Mutating a minibinder against GreA

A phenylalanine, set among charged side chains on a helix, was the landmark of this site on the bacterial transcription elongation factor GreA. The binder was an 82-residue protein with three helices.

Target sequence: MSTEYLTKQGFKKLQDELDMLRNVRRKEIAERLREAAENSLGEFVEDPEFEAAKNEQSFVEGRIKELEILLANATLIEEHKGRRKSDVVEIGSKVTIQQGRRKPEEYMIVGAAEANPREGKISHESPLGSALLGKKEGDKADIDAPSGAFSVKITKVI

Starting binder: GLTSDEQMRLYTREALEQAEDAVEMIAERMEETGNASEADKARFREAAGFVGEFRRRFDAGENVDASYRGLLRVPRELNKFI

A model of the two together, with the target as the first chain:
Amino acid sequence: MSTEYLTKQGFKKLQDELDMLRNVRRKEIAERLREAAENSLGEFVEDPEFEAAKNEQSFVEGRIKELEILLANATLIEEHKGRRKSDVVEIGSKVTIQQGRRKPEEYMIVGAAEANPREGKISHESPLGSALLGKKEGDKADIDAPSGAFSVKITKVI
Amino acid sequence: GLTSDEQMRLYTREALEQAEDAVEMIAERMEETGNASEADKARFREAAGFVGEFRRRFDAGENVDASYRGLLRVPRELNKFI
């Protein structure tokens, strides 16, 4: 049983998807299956519409189960406003890193389900994210990732 | 409001864009480091190929619902590269 770390916004987004699948999509597919069974040409004729509905049912039920488990094991990430009592990097921290002479990069450490490079969100499970956890402002972190090895300095934690 | 089909398409488009962003970030990182192994490059190209084919099918209007769960797993695989 693993913990999923989600922001409040991320939790709501996944809950909305689950609600739509449970309350709307599942029912629509059940009706399609019922109609296909009533319109069967006979037990010896394959029904492409019935098979398509069965495939979609499998997808929807699988996704519902994934979301139910994910949300049941979710821990909400607390967001911090400005200065922190501790400068230790943890899940939910915003971390500024400096790699050599490159422009500083800012990342928020999040759960795998919310990782989004465009938004500056990296997973705590990634090589970069895991190397930053537990570090403090001023520390160096060495990252050994499949995309290549590099080192960074942590210049700010909030 | 939106139909359930329209909502699924929006969820799918967002997941696809996130996967594409991850592919781009990793490609840039591999170029910058210059020291990724050939095995890791091959694994990355396989994942990037899946995302590209998904984009083609999605833009062509093909039904990709059965592939949606597979698409959602791609960011986790790609996060191992970062």

All structures and binding changes here came from computation, with nothing measured. Initially, binder M8, D65, Y68 and R69 surrounded that phenylalanine, target F59, while the end of helix 1 and the binder's C-terminus met the target's P146–S147 loop. Each variant was made from, and compared with, the best design so far, called the template.

1. The E17D/G70A/K80M change seemed to help predicted binding, and became the template. In helix 3, K80 had only grazed target P127 and P146, whereas M80 rested against target E125 and S126. Binder I82 exchanged packing on target L128 for a backbone hydrogen bond to it, and reached target P117. Positions 17 and 70 made no lasting contact, though alanine may have steadied the helix. No single mutation could be credited.

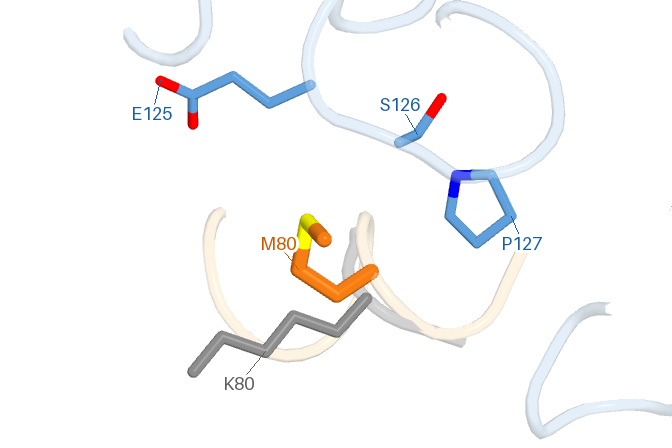
K80M beside target E125, S126 and P127, with the old side chain gray, the new one orange and target residues blue. The close-ups each come from a single predicted structure, whose polar contacts are dashed; the text follows the consensus of the predictions, so the two can differ.

2. Taken together, T33L/R69H/M80L appeared binding-neutral in the model, so the template stayed. L33 gave up threonine's hydrogen bond to the target S147 backbone but reached target F150. H69 lost the salt bridge to target E66, and L80 kept only target E125. New hydrophobic contact may have offset the losses.

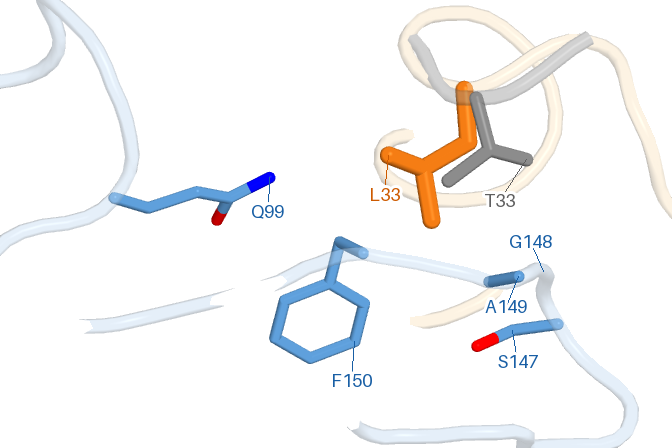
T33L with target S147, G148, A149 and F150.

3. The computed verdict on N35T was probably no real difference, and it was not adopted. This loop residue stopped leaning on target G148 but still hydrogen-bonded to the target A149 backbone, a job either small polar side chain could do.

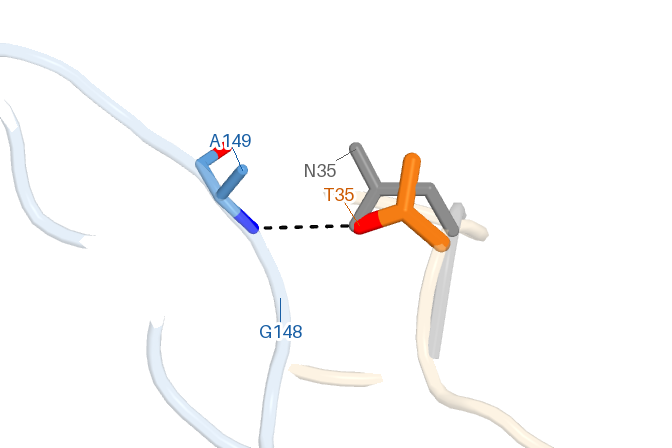
N35T with target G148 and A149.

4. D40K/D65G/F81M probably left the binder holding less tightly, by prediction, and was dropped. K40 and M81 preserved the contacts with the target's P146 loop. G65, however, lost the salt bridge to target R25 and most contact with target F59. Removing that side chain, and putting flexible glycine in helix 3, was a plausible cause.

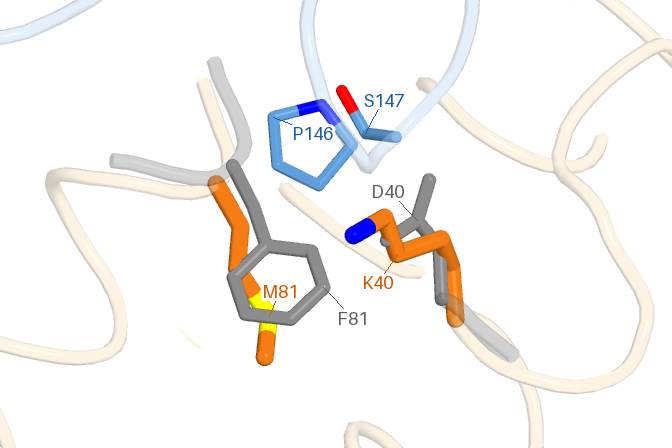
F81M and D40K with target P146 and S147.

5. Introducing R29E left predicted affinity essentially unchanged, and the template stood. In helix 1, arginine had lain against target S147 and F150. Glutamate let go of F150 but paired with target R102, apparently an even trade of packing for charge attraction.

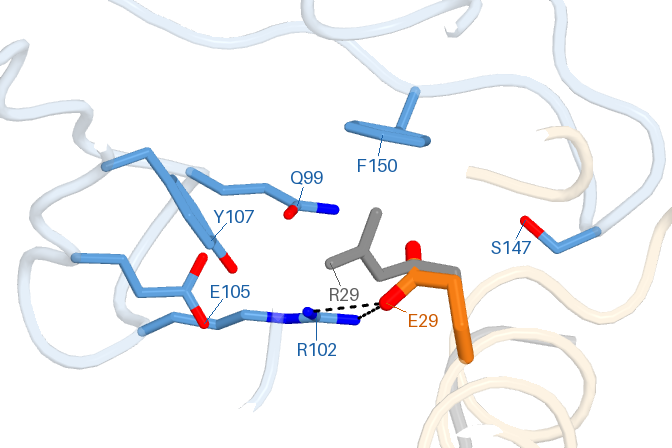
R29E with target R102, S147 and F150.

6. The D5E/Y68F/F81H change seemed to hurt modelled binding and was discarded. E5 lost the salt bridge to target R25, and binder S4 and M8 also slipped from that arginine. F68, lacking a hydroxyl, swapped a hydrogen bond to target E17 for packing on target F59. H81 kept phenylalanine's contacts, though with a more polar ring. The blame could not be divided.

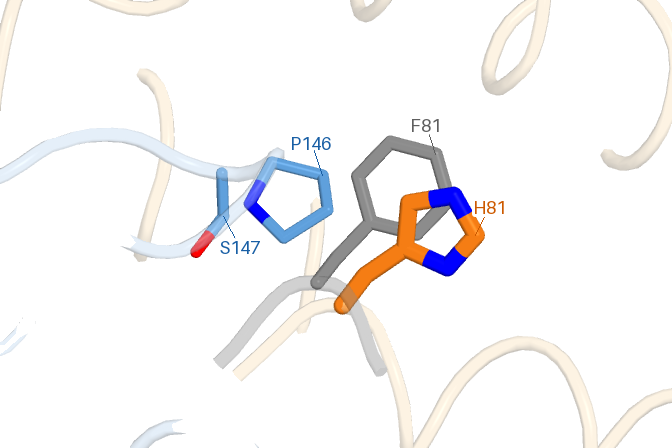
F81H with target P146 and S147.

7. As a set, E14D/D21N/L72F appeared neutral for predicted binding and was not kept. The shorter D14 still paired with target K13, and F72 lay against target R63 as leucine had. Uncharged N21 remained on target R118 without the salt bridge, suggesting that this charge pair was dispensable.

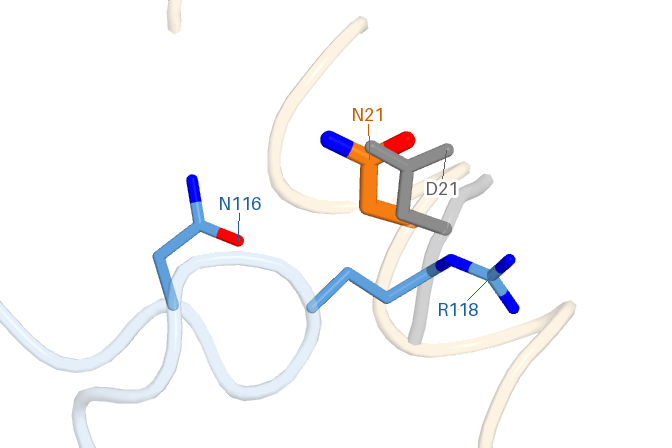
D21N with target N116 and R118.

8. For I26V, the prediction read as no real difference, leaving the template in place. Both side chains merely brushed target S147 from helix 1, so removing one carbon altered little.

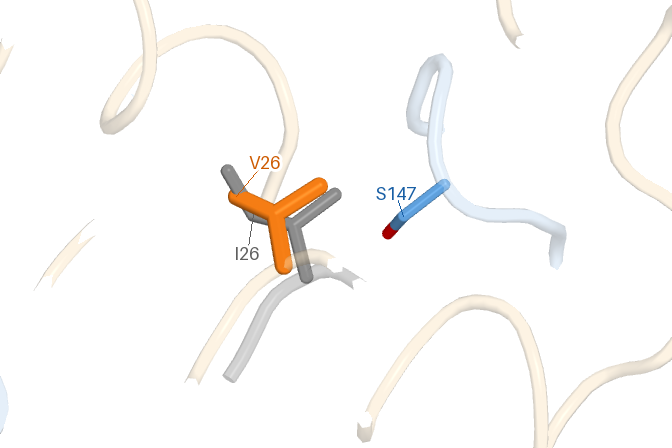
I26V with target S147.

9. I26E/E32Q/D40E was predicted to leave the binder holding far less tightly, and was rejected. E26 lost its slight contact with target S147, Q32 reduced the salt bridge with target R102 to a hydrogen bond, and E40 stayed on target P146. Binder T33 lost its packing on target G148, and N35 its bond to target A149. A charge at hydrophobic position 26 may have unsettled this corner, although it was not tested alone.

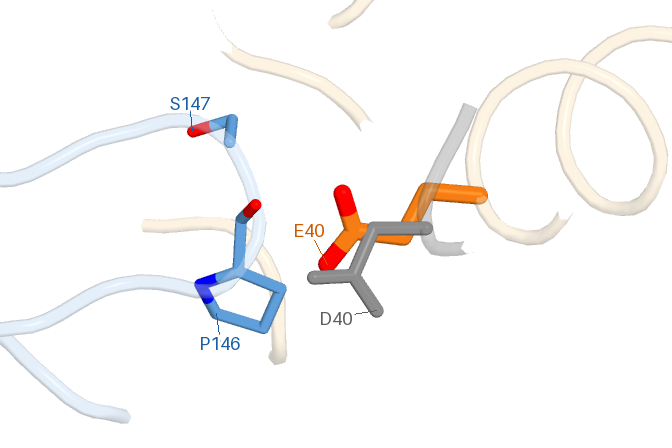
D40E with target P146 and S147.

10. Introducing D5E alone left computed affinity about where it was, so it was not retained. The longer side chain only skimmed target R25, losing the salt bridge, but also escaped the like charge of target E56. D5E by itself therefore did not explain variant 6.

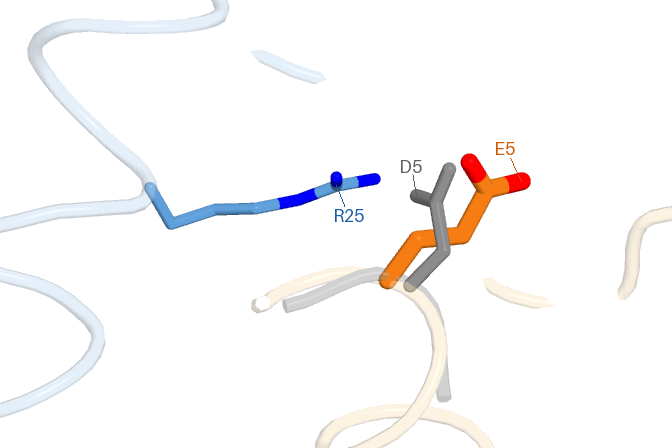
D5E with target R25.

11. The M8E/T33S/I82F change seemed to weaken predicted binding and was set aside. E8 gained a salt bridge to target R25, but left target M20 and approached the negative target E56. S33 kept its hydrogen bond while losing target G148, and F82 reproduced isoleucine's contacts. Binder R29 and A36 also came off target S147. Lost packing may have outweighed the new charge pair.

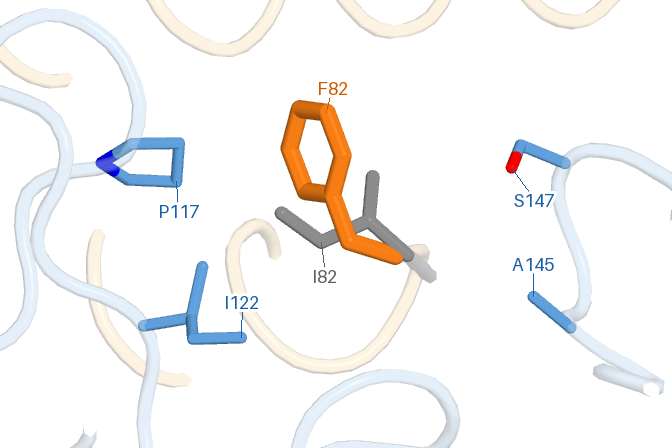
I82F with target P117, I122, A145 and S147.

12. Taken on its own, P75H appeared to favor binding in the model, and became the template. Proline had made no persistent contact, and histidine only brushed target A115 and P117. Binder Y68 settled onto target R63, while binder R73 lost its salt bridge to target E66. These shifts explained little, but proline lacks the backbone hydrogen that helices use, so replacing it may have relaxed helix 3.

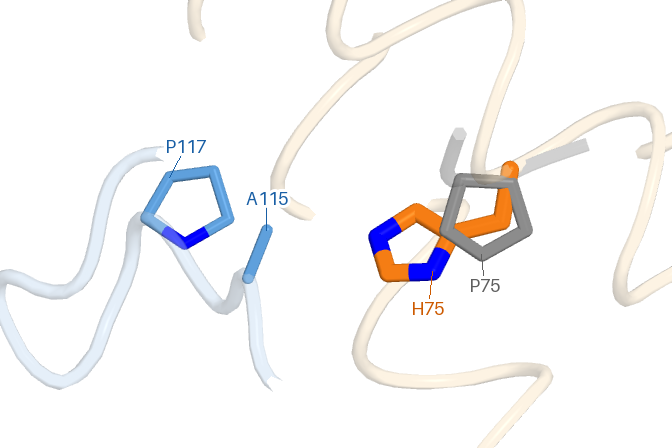
P75H with target A115 and P117.

13. The computed reading of Q7K/N35T/H75Y was a probable gain in affinity, and it became the template. K7 lay on target M20 as glutamine had, and T35 behaved as in variant 3. The longer Y75 hydrogen-bonded to the target A115 backbone, and binder N79 met target P117. Tyrosine was an appealing explanation, but was not isolated.

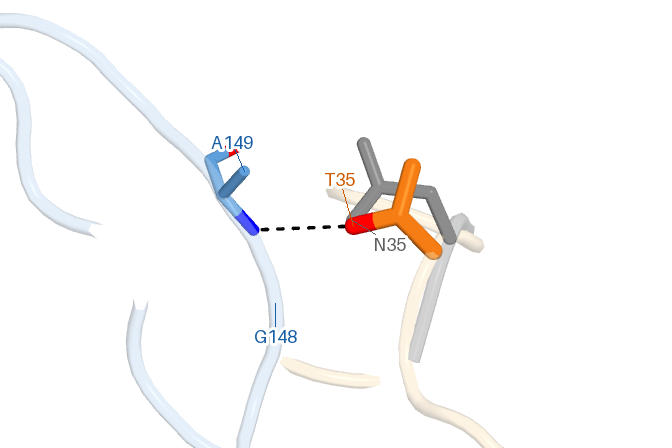
N35T with target G148 and A149.

14. A47K/D65N/Y75H probably left the modelled binder holding just as tightly, and the template stayed. Position 47 remained clear of the target. N65 lost the salt bridge to target R25 but turned repulsion from target E56 into a hydrogen bond. H75 lost the bond to target A115, so either that bond mattered little or another mutation compensated.

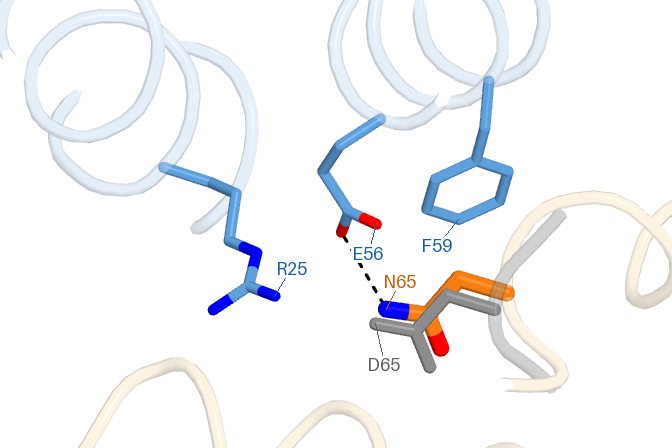
D65N with target R25, E56 and F59.

15. Introducing D5Q/A36G/R69E decreased predicted affinity, and the variant was dropped. Q5 lost the salt bridge to target R25, and G36 thinned an already light contact with the target's P146 loop. E69 left target F59 and G62 and faced target E66 with a like charge. Since variant 2 had tolerated losing that salt bridge, outright repulsion was a reasonable suspect.

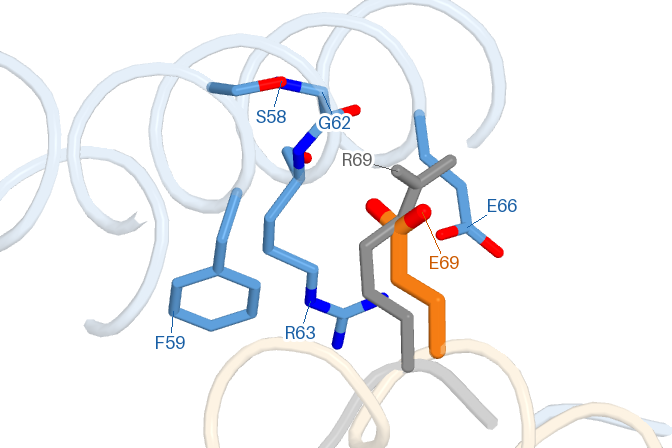
R69E with target F59, G62, R63 and E66.

16. The T3S/L10Q/F58L change seemed to do nothing to predicted binding and was not kept. None of these positions, in the opening loop, helix 1 and helix 2, had lasting target contact before or after.

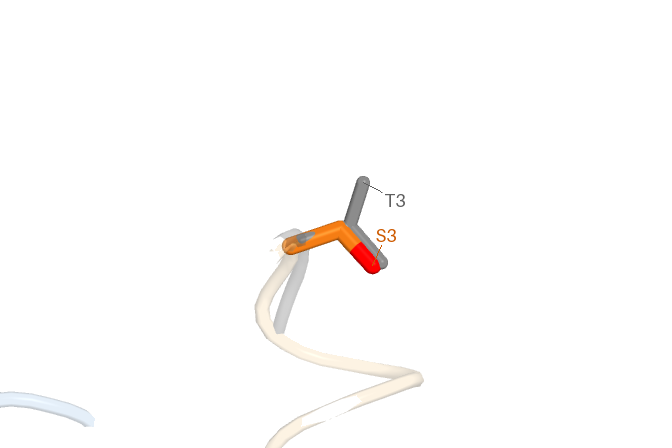
T3S, with no target residue close enough to draw.

17. Together, Q18E/F58L/D65N appeared binding-neutral in the prediction, and the template stood. E18 added a hydrogen bond to target N116, and L58 stayed off the interface. N65 again exchanged target R25 for a hydrogen bond with target E56, this time also leaving target F59. The trades apparently balanced.

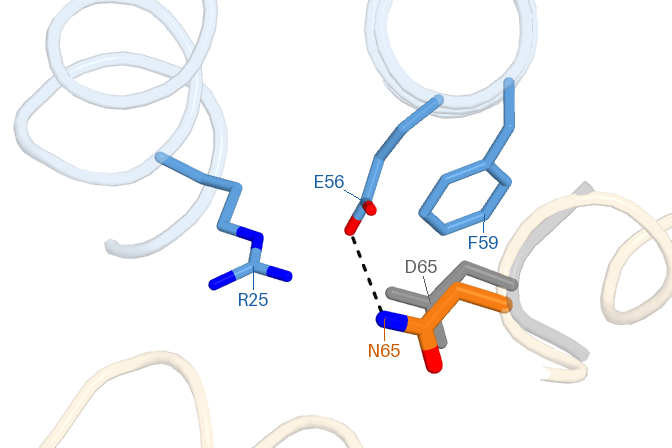
D65N with target R25, E56 and F59.

The best design was variant 13, carrying Q7K/E17D/N35T/G70A/P75Y/K80M relative to the start. It was predicted to bind far better than the starting binder, with a confidently modelled interface.

Final binder: GLTSDEKMRLYTREALDQAEDAVEMIAERMEETGTASEADKARFREAAGFVGEFRRRFDAGENVDASYRALLRVYRELNMFI

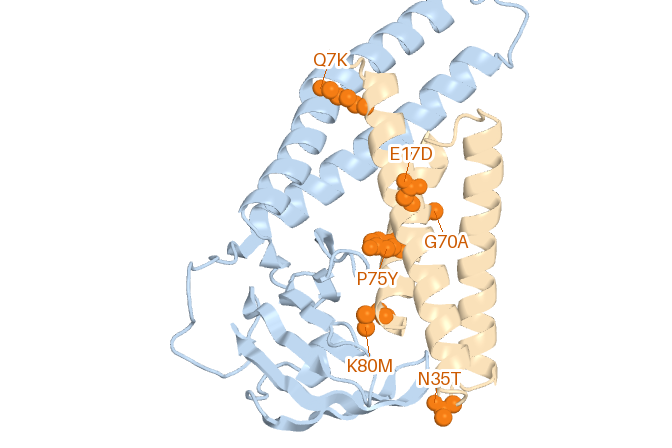
The final complex, with the target pale blue, the binder pale orange and side chains that differ from the start as orange spheres.

The predictions favored a binder that covered target M20 and F59 with bulky side chains such as M8, Y11 and Y68. Nearby, they accepted aspartate or asparagine at binder position 65 and suited arginine at 69, opposite target E66. Along the target's P146–A149 stretch, they kept binder F81 on the proline and small polar residues at 33 and 35 bonded to the backbone, though leucine was tolerated at 33. In helix 3, they preferred histidine or tyrosine to proline at 75, and methionine or leucine served at 80, against target E125.

Several individual salt bridges seemed expendable. The changes to avoid, each suspected only from combined mutations, were acidic residues at binder positions 8, 26 and 69, glycine at 65, and replacement of F81.